A tyrosine on a β-strand, with several lysines in the surrounding site, marked the face of the target where this antibody Fv sat. The target was the ribonuclease P protein component from Fastidiosibacteraceae. All structures and binding changes here were predicted by a computational model, not observed.

Target: MLRNTLAKENILRGNEISAAFDHIFHKIYTPHFSFLIAEKSDEIPAVGVIIAKKKVKSAVKRNLCRRLIKESFRRHKHLFVGKAVVAIATKSAKSAQKGELWQSLEQFISASEVL

Starting Fv: VH: QVQLQESGPGLVKPSETLSLTCTVSGGSISSSGYYSGWIRQPPGKGLEWIGSINYNGDTDYNPSLKSRVTISVDTSKNQFSLKMNSMTAADTAVYYCARIAKTRYRGGVVGNGYAVDYWGQGTLVTVSS VL: QSALTQPPSVSGAPGQRVAISCTGSSAKPRIVSDVHWYQQLPRTAPKLLIYGNNQRPSGVPDRFSGSQSGTSASLVITGLQPEDEADYFCQSDDLIDDITVFGTGTKVTVL

A model of the two together, with the target as the first chain:
Amino acid sequence: MLRNTLAKENILRGNEISAAFDHIFHKIYTPHFSFLIAEKSDEIPAVGVIIAKKKVKSAVKRNLCRRLIKESFRRHKHLFVGKAVVAIATKSAKSAQKGELWQSLEQFISASEVL
Amino acid sequence: QVQLQESGPGLVKPSETLSLTCTVSGGSISSSGYYSGWIRQPPGKGLEWIGSINYNGDTDYNPSLKSRVTISVDTSKNQFSLKMNSMTAADTAVYYCARIAKTRYRGGVVGNGYAVDYWGQGTLVTVSS
Amino acid sequence: QSALTQPPSVSGAPGQRVAISCTGSSAKPRIVSDVHWYQQLPRTAPKLLIYGNNQRPSGVPDRFSGSQSGTSASLVITGLQPEDEADYFCQSDDLIDDITVFGTGTKVTVL
């Protein structure tokens, strides 16, 4: 059973994010985030976050988005055993409130439960 | 039925500014989920996206053209426009205006990406002295 | 500046099957969104042929089909007909930078 923690091995680094793009088998789109899901060669669930400054200029908002994405992933790691998730913010994230951002994450989790 | 029609000069001198207007009929450019865009095609060559604008005025431009392109929208006239400065012979092309729609899937699920669902007929712009 | 790679041309006799590939490169922004296809008949504007990887707009014959896997997409024409002689372009978006990218184009010739 996976613990609900987010260790270094559960976070994709830049080169790992690039490598994941070659193995994407599923995509989930929500209003404020797009999620690309790739197969991994190991069983360790991992998440990477891409938020372009062009899309979300406020560093406070970018940090909020990163925290919420990671928290959602942490709570639901059991869904992503053997998978890498790359979360990409859409432009609408720049003006979305915390509750709206969380609703996007709930849509992502619900869609992931039926994979 | 949505229709798009380009208008503007067919001949532009080198170093001058191209100005094109697209008039949209049978639909509103103010609808969310749509972008208004410009795409060009040099004779005998492929398609090149120039840029897009949404109803809020948010723009995206092709990085290779960004320094000399401006796209604007006039919602009251249901029109959008392209200005491209410093024209050269390499800019000779057919210019298309376009409606770019965010894709929708069965069950109302929002799709990813944008497709051009309506094209103008295109207007040839020649850059020559 | 990025382009999706397509073969410059493919050909087939009437009734045959042809396939057109559309591939992103690892050195450029990858195809990470859905892929769309356009048919451009001679001296006309392009027309949407396939959207969302495999969806046909109303009026497009079912002999046209599309698929996508990873960074590659394919358009297949079965039962090739003389009127299918045209240029075909794929298109996608770079989700990271919101850049629209067209493929290099494929001329389909009916022999």
């Amino acid at each position: 059973m996976l613990r609900n923690t987010l260790a270094k091995e559960n976070i994709l680094r830049g080169n790992e994010i690039s490598a994941a793009f070659d193995h994407i088998f599923h995509k989930i789109y929500t209003p404020h985030f797009s999620f690309l899901i790739a197969e991994k060669s190991d069983e360790i669930p991992a998440v990477g976050v891409i938020i372009a400054k062009k899309k979300v200029k406020s560093a406070v908002k970018r940090n909020l988005c990163r925290r919420l994405i990671k928290e959602s992933f942490r709570r639901h790691k059991h869904l992503f055993v053997g998978k890498a998730v790359v979360a990409i913010a859409t432009k609408s994230a720049k003006s979305a409130q915390k509750g709206e951002l969380w609703q996007s994450l709930e849509q992502f989790i619900s869609a992931s439960e039926v994979l | 039925q949505v229709q798009l029609q380009e208008s503007g000069p067919g001949l532009v001198k080198p170093s001058e500014t191209l100005s094109l207007t697209c008039t949209v009929s049978g639909g509103s450019i103010s609808s969310s989920g749509y972008y208004s865009g410009w795409i060009r095609q040099p004779p005998g060559k492929g398609l090149e996206w120039i840029g897009s604008i949404n109803y809020n005025g948010d723009t995206d431009y092709n990085p290779s053209l960004k320094s000399r392109v401006t796209i604007s929208v006039d919602t009251s006239k249901n029109q959008f426009s392209l200005k491209m400065n410093s024209m050269t012979a390499a800019d000779t092309a057919v210019y298309y205006c376009a409606r770019i729609a965010k894709t929708r899937y069965r069950g109302g699920v929002v799709g990813n990406g944008y497709a051009v669902d309506y094209w103008g007929q295109g207007t040839l712009v020649t850059v020559s002295s | 500046q990025s382009a999706l790679t397509q073969p410059p041309s493919v050909s087939g006799a009437p009734g045959q099957r042809v396939a057109i590939s559309c591939t992103g490169s690892s050195a450029k922004p990858r195809i990470v969104s859905d892929v769309h296809w356009y048919q451009q008949l001679p001296r006309t504007a392009p027309k949407l042929l396939i959207y969302g990887n495999n969806q046909r707009p109303s009026g497009v014959p079912d002999r046209f089909s599309g698929s996508q896997s990873g960074t590659s997409a394919s358009l297949v024409i079965t039962g090739l007909q003389p009127e299918d002689e045209a240029d075909y372009f794929c298109q996608s978006d770079d989700l990271i930078d919101d850049i629209t990218v067209f493929g290099t184009g494929t001329k389909v010739t009916v022999l």

Numbering runs sequentially along each chain. Binder residues are marked VH or VL, and unmarked residues are the target's. Each round mutated the parent, the best design up to then.

## Round 1: VL D97R

VL Asp97, in CDR-L3, hydrogen-bonded to the backbone of Lys54. Once D97R was introduced, the Fv was predicted to bind far more loosely. The model found no reliable pose, perhaps because arginine put positive charge near Lys54 and Lys55.

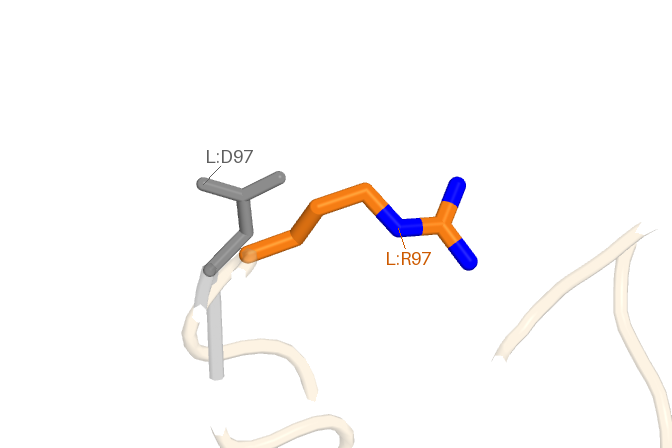
VL D97R, with no target residue near enough to draw (close-ups show old side chains in gray, new ones in orange and target residues in blue). Dashes in these pictures mark polar contacts in a single prediction; the text goes by what most predictions agree on, which may be fewer bonds.

## Round 2: VH N112E

VH Asn112, in CDR-H3, rested on Tyr29. The modelled interface for N112E was better, and it became the parent. Glutamate lay against Thr90, while VL Val32 gained Phe21 and VL Ser33 a backbone hydrogen bond with Lys27. An acid plausibly suited the neighborhood of Lys91.

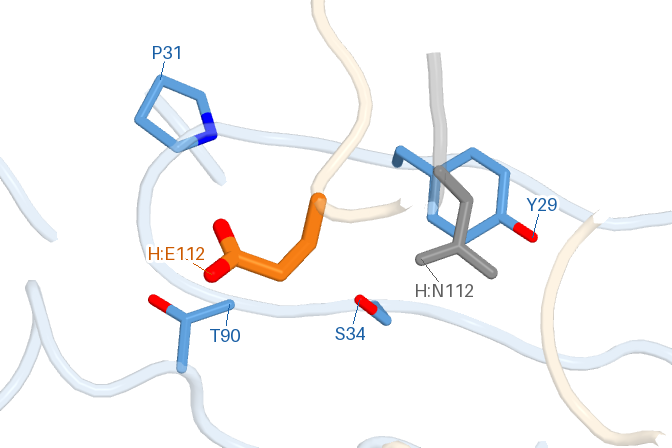
VH N112E with Tyr29, Pro31, Ser34 and Thr90.

## Round 3: VH Y105N/V109I

In CDR-H3, VH Tyr105 leaned on Tyr29 and VH Val109 grazed it. The pair left predicted affinity about unchanged and was not kept. Both new side chains touched Tyr29, so a smaller residue and a larger one may have offset each other.

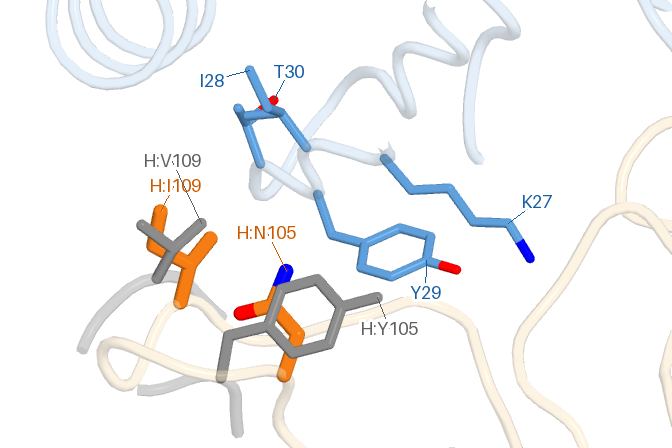
VH Y105N/V109I with Lys27, Ile28, Tyr29 and Thr30.

## Round 4: VH Y105H, VL S33L

VH Tyr105 lay on Tyr29, and VL Ser33, in CDR-L1, made its backbone bond with Lys27. With both mutations, the Fv was expected to bind more loosely. Histidine kept Tyr29, leucine kept the bond and added packing on Lys27 and Leu36, and VL Asp34 paired with Lys27. These gains did not explain the decline.

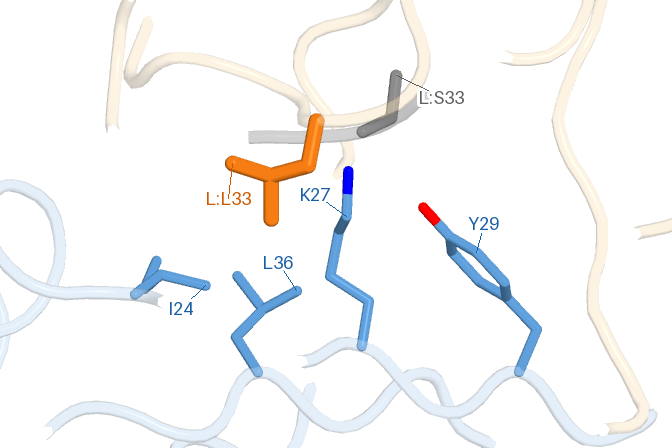
VL S33L with Ile24, Lys27, Tyr29 and Leu36.

## Round 5: VH V109G/V110Y

VH Val109 and VH Val110 only brushed Tyr29. The variant's computed interface about equalled that of the parent, which stayed. Glycine made no lasting contact and tyrosine reached Pro31, a gain possibly cancelled as VL Val32 left Phe21 and VL Ser33 lost its Lys27 bond.

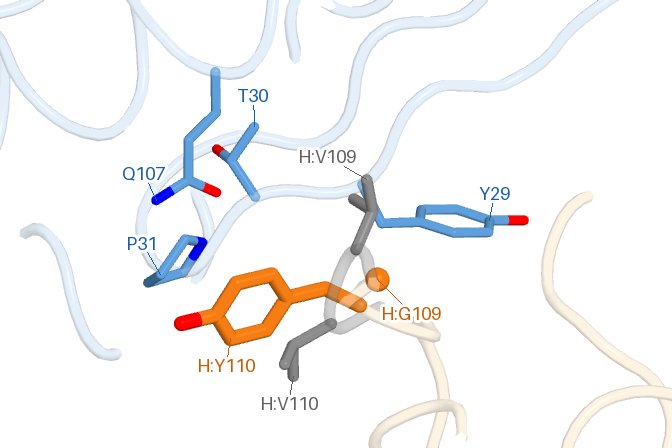
VH V109G/V110Y with Tyr29, Thr30, Pro31 and Gln107.

## Round 6: VH D60G/G111T

VH Asp60, in CDR-H2, formed salt bridges with Lys54 and Lys91, while VH Gly111 skimmed Tyr29. Together the mutations lowered predicted affinity. Threonine still hardly touched Tyr29 and the new glycine held nothing, making the lost bridges the likelier cause.

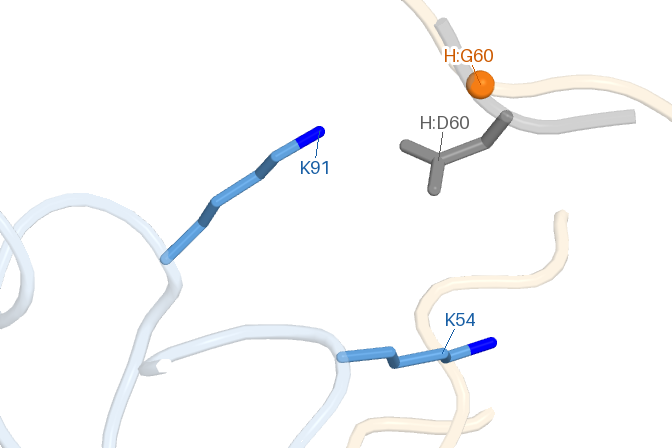
VH D60G with Lys54 and Lys91.

## Round 7: VH G113I, VL R30K

VH Gly113, in CDR-H3, had no stable contact, and VL Arg30, in CDR-L1, lay against Phe21. The double mutant was predicted to bind more tightly and became the parent. Isoleucine packed on Tyr29, lysine formed a salt bridge with Asp22, and VL Asp34 formed one with Lys27. Packing or charge pairing could each have helped.

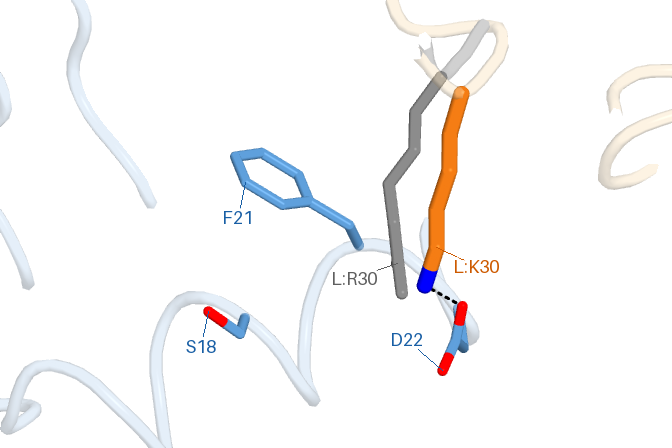
VL R30K with Ser18, Phe21 and Asp22.

## Round 8: VH I113T, VL V32Q

VH Ile113 covered Tyr29, and VL Val32 touched Phe21. The modelled interface was about level with the parent's, and neither mutation was kept. Threonine nearly let go of Tyr29, while glutamine stayed on Phe21. New packing by VL Lys30 on Phe21, VL Thr71 on Asp22 and VL Asp98 on Lys91 may have compensated.

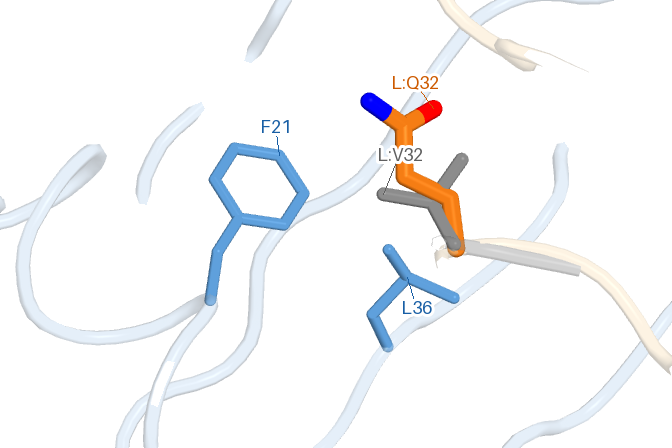
VL V32Q with Phe21 and Leu36.

## Round 9: VH G107Y, VL I31A

Neither VH Gly107 (CDR-H3) nor VL Ile31 (CDR-L1) touched the target consistently. The pair raised predicted affinity and was carried forward. Tyrosine reached Val114, alanine and VL Lys30 met Phe21, VL Leu95 gained Leu36, and VL Ile96 gained Ile88. The ring added hydrophobic contact, and the smaller alanine may have let VL settle closer, though neither was tested alone.

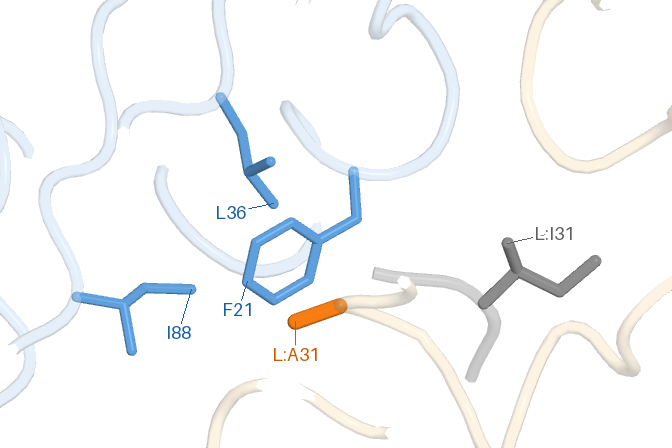
VL I31A with Phe21, Leu36 and Ile88, the old binder overlaid on the new pose.

## Round 10: VH Y35D/Y105W

VH Tyr35, in CDR-H1, grazed Lys91, and VH Tyr105 rested on Tyr29. Once both were replaced, modelled binding was looser. Neither new residue held a contact. VH Tyr107 left Val114, VH Glu112 lost a hydrogen bond to Ser92, and VL Leu95 left Leu36, suggesting that the loops had shifted.

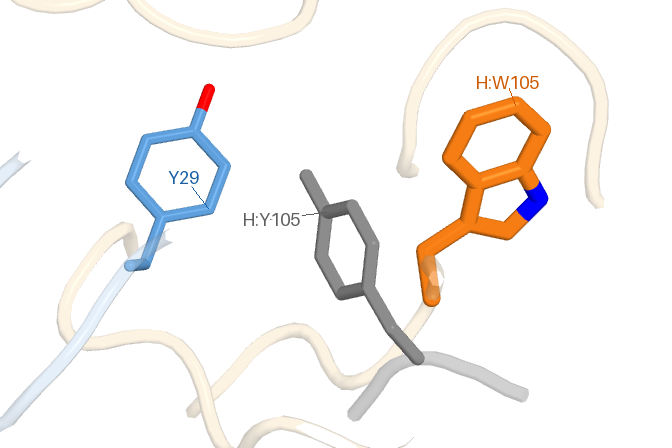
VH Y105W with Tyr29.

## Round 11: VH Y35F/Y105G

The same two VH tyrosines, beside Lys91 and Tyr29 respectively, were mutated again. The computed interface was worse than the parent's. Neither replacement engaged the target, and VL Asp98 lost its bridge to Lys91. Giving up both that bridge and the Tyr29 packing probably mattered.

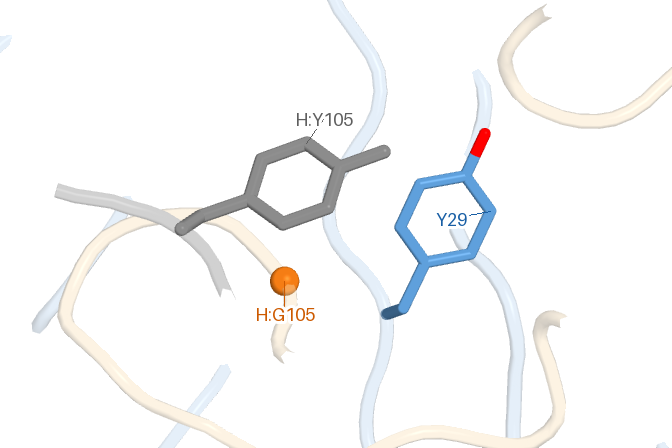
VH Y105G with Tyr29.

## Round 12: VL S33T

VL Ser33 made a backbone hydrogen bond with Lys27. S33T alone reduced predicted affinity. Threonine lost the bond and only skimmed Lys27 and Tyr29, and VL Ile96 came off Ile88. The extra methyl may have crowded the loop against the strand.

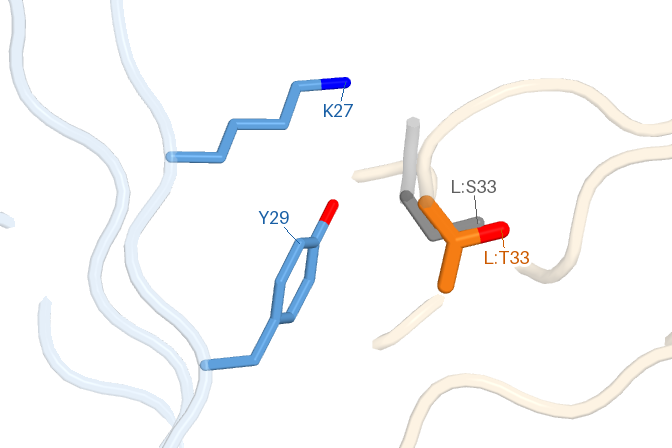
VL S33T with Lys27 and Tyr29.

## Round 13: VH G111H, VL S33L

VH Gly111 lightly touched Tyr29, Thr30 and Pro31, and VL Ser33 had its Lys27 bond. The variant was expected to bind more loosely. Histidine packed on Tyr29, and leucine traded the bond for contact with Ile24, Lys27 and Leu36. VH Tyr107 moved from Val114 to His26, VH Tyr105 left Tyr29, and VH Glu112 left Thr90, as if added bulk had displaced CDR-H3.

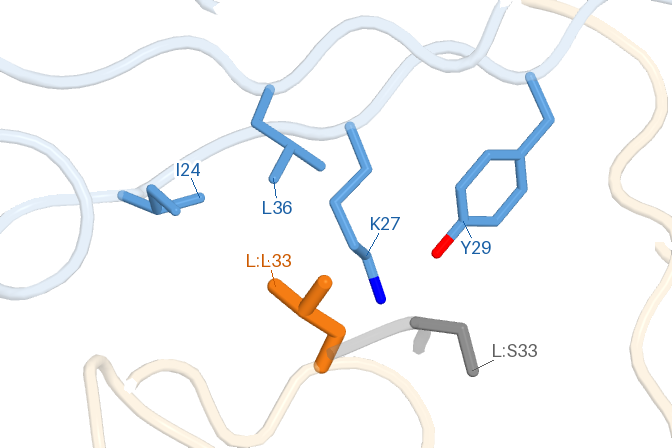
VL S33L with Ile24, Lys27, Tyr29 and Leu36.

## Round 14: VH Y105N/V109I

The round 3 pair was applied to the current parent, where VH Tyr105 sat on Tyr29 and VH Val109 brushed Tyr29 and Gln107. The predicted interface improved, and both were kept. Asparagine hydrogen-bonded to the Tyr29 backbone, isoleucine packed on Gln107, and VH Tyr107 gained packing on His26 and Ile28 and a hydrogen bond to His26. The benefit may have depended on that tyrosine, absent in round 3.

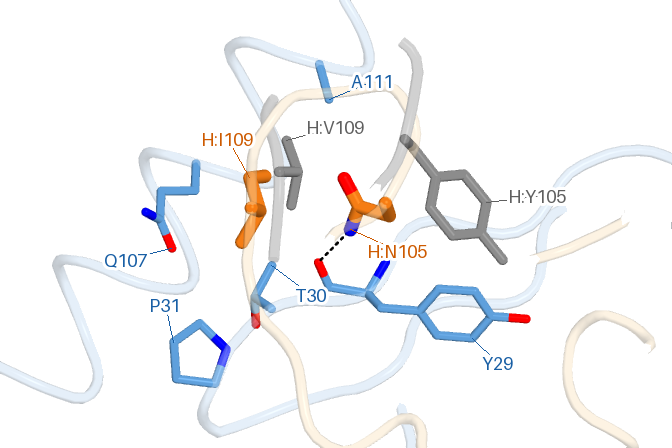
VH Y105N/V109I with Tyr29, Thr30, Pro31, Gln107 and Ala111.

## What the predictions favored

The best design carried VH Y105N/G107Y/V109I/N112E/G113I and VL R30K/I31A. It had a confidently modelled interface and was predicted to bind far better than the start.

Final Fv: VH: QVQLQESGPGLVKPSETLSLTCTVSGGSISSSGYYSGWIRQPPGKGLEWIGSINYNGDTDYNPSLKSRVTISVDTSKNQFSLKMNSMTAADTAVYYCARIAKTRNRYGIVGEIYAVDYWGQGTLVTVSS VL: QSALTQPPSVSGAPGQRVAISCTGSSAKPKAVSDVHWYQQLPRTAPKLLIYGNNQRPSGVPDRFSGSQSGTSASLVITGLQPEDEADYFCQSDDLIDDITVFGTGTKVTVL

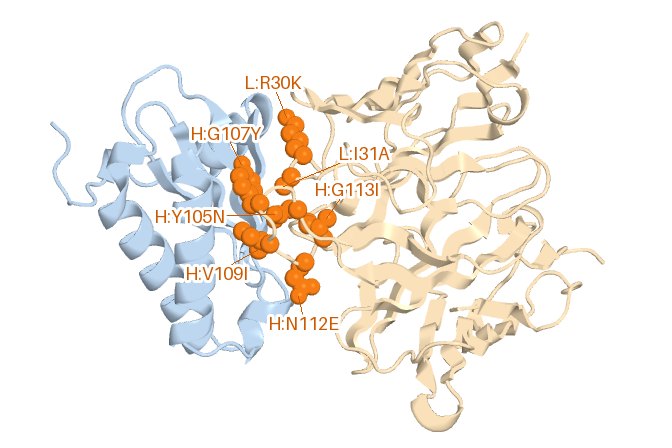
The final complex, with the target pale blue, the binder pale orange and mutated side chains as orange spheres.

The predictions favored acids facing the target's lysines: VH Asp58 at Lys94, VH Asp60 at Lys91, and VL Asp98 at Lys55 and Lys91. VH Glu112 suited Thr90 and Ser92, and VL Lys30 complemented Asp22.

Nonpolar contact came from VL Ala31 and VL Ile96 on Phe21, VH Ile113 on Tyr29, VH Ile109 on Gln107, and an aromatic VH Tyr107 across His26, Ile28, Ala111 and Val114. Backbone hydrogen bonds tied VH Asn105 and VL Asp34 to Tyr29, VL Val32 to Lys27, and VL residues 95–97 to Lys54 and Lys55.

The changes to avoid, by these predictions, were arginine at VL 97 and anything larger than serine at VL 33. Removing VH Asp60, replacing VH Tyr35 and enlarging VH Gly111 also looked unfavorable, although each was tried only alongside another mutation.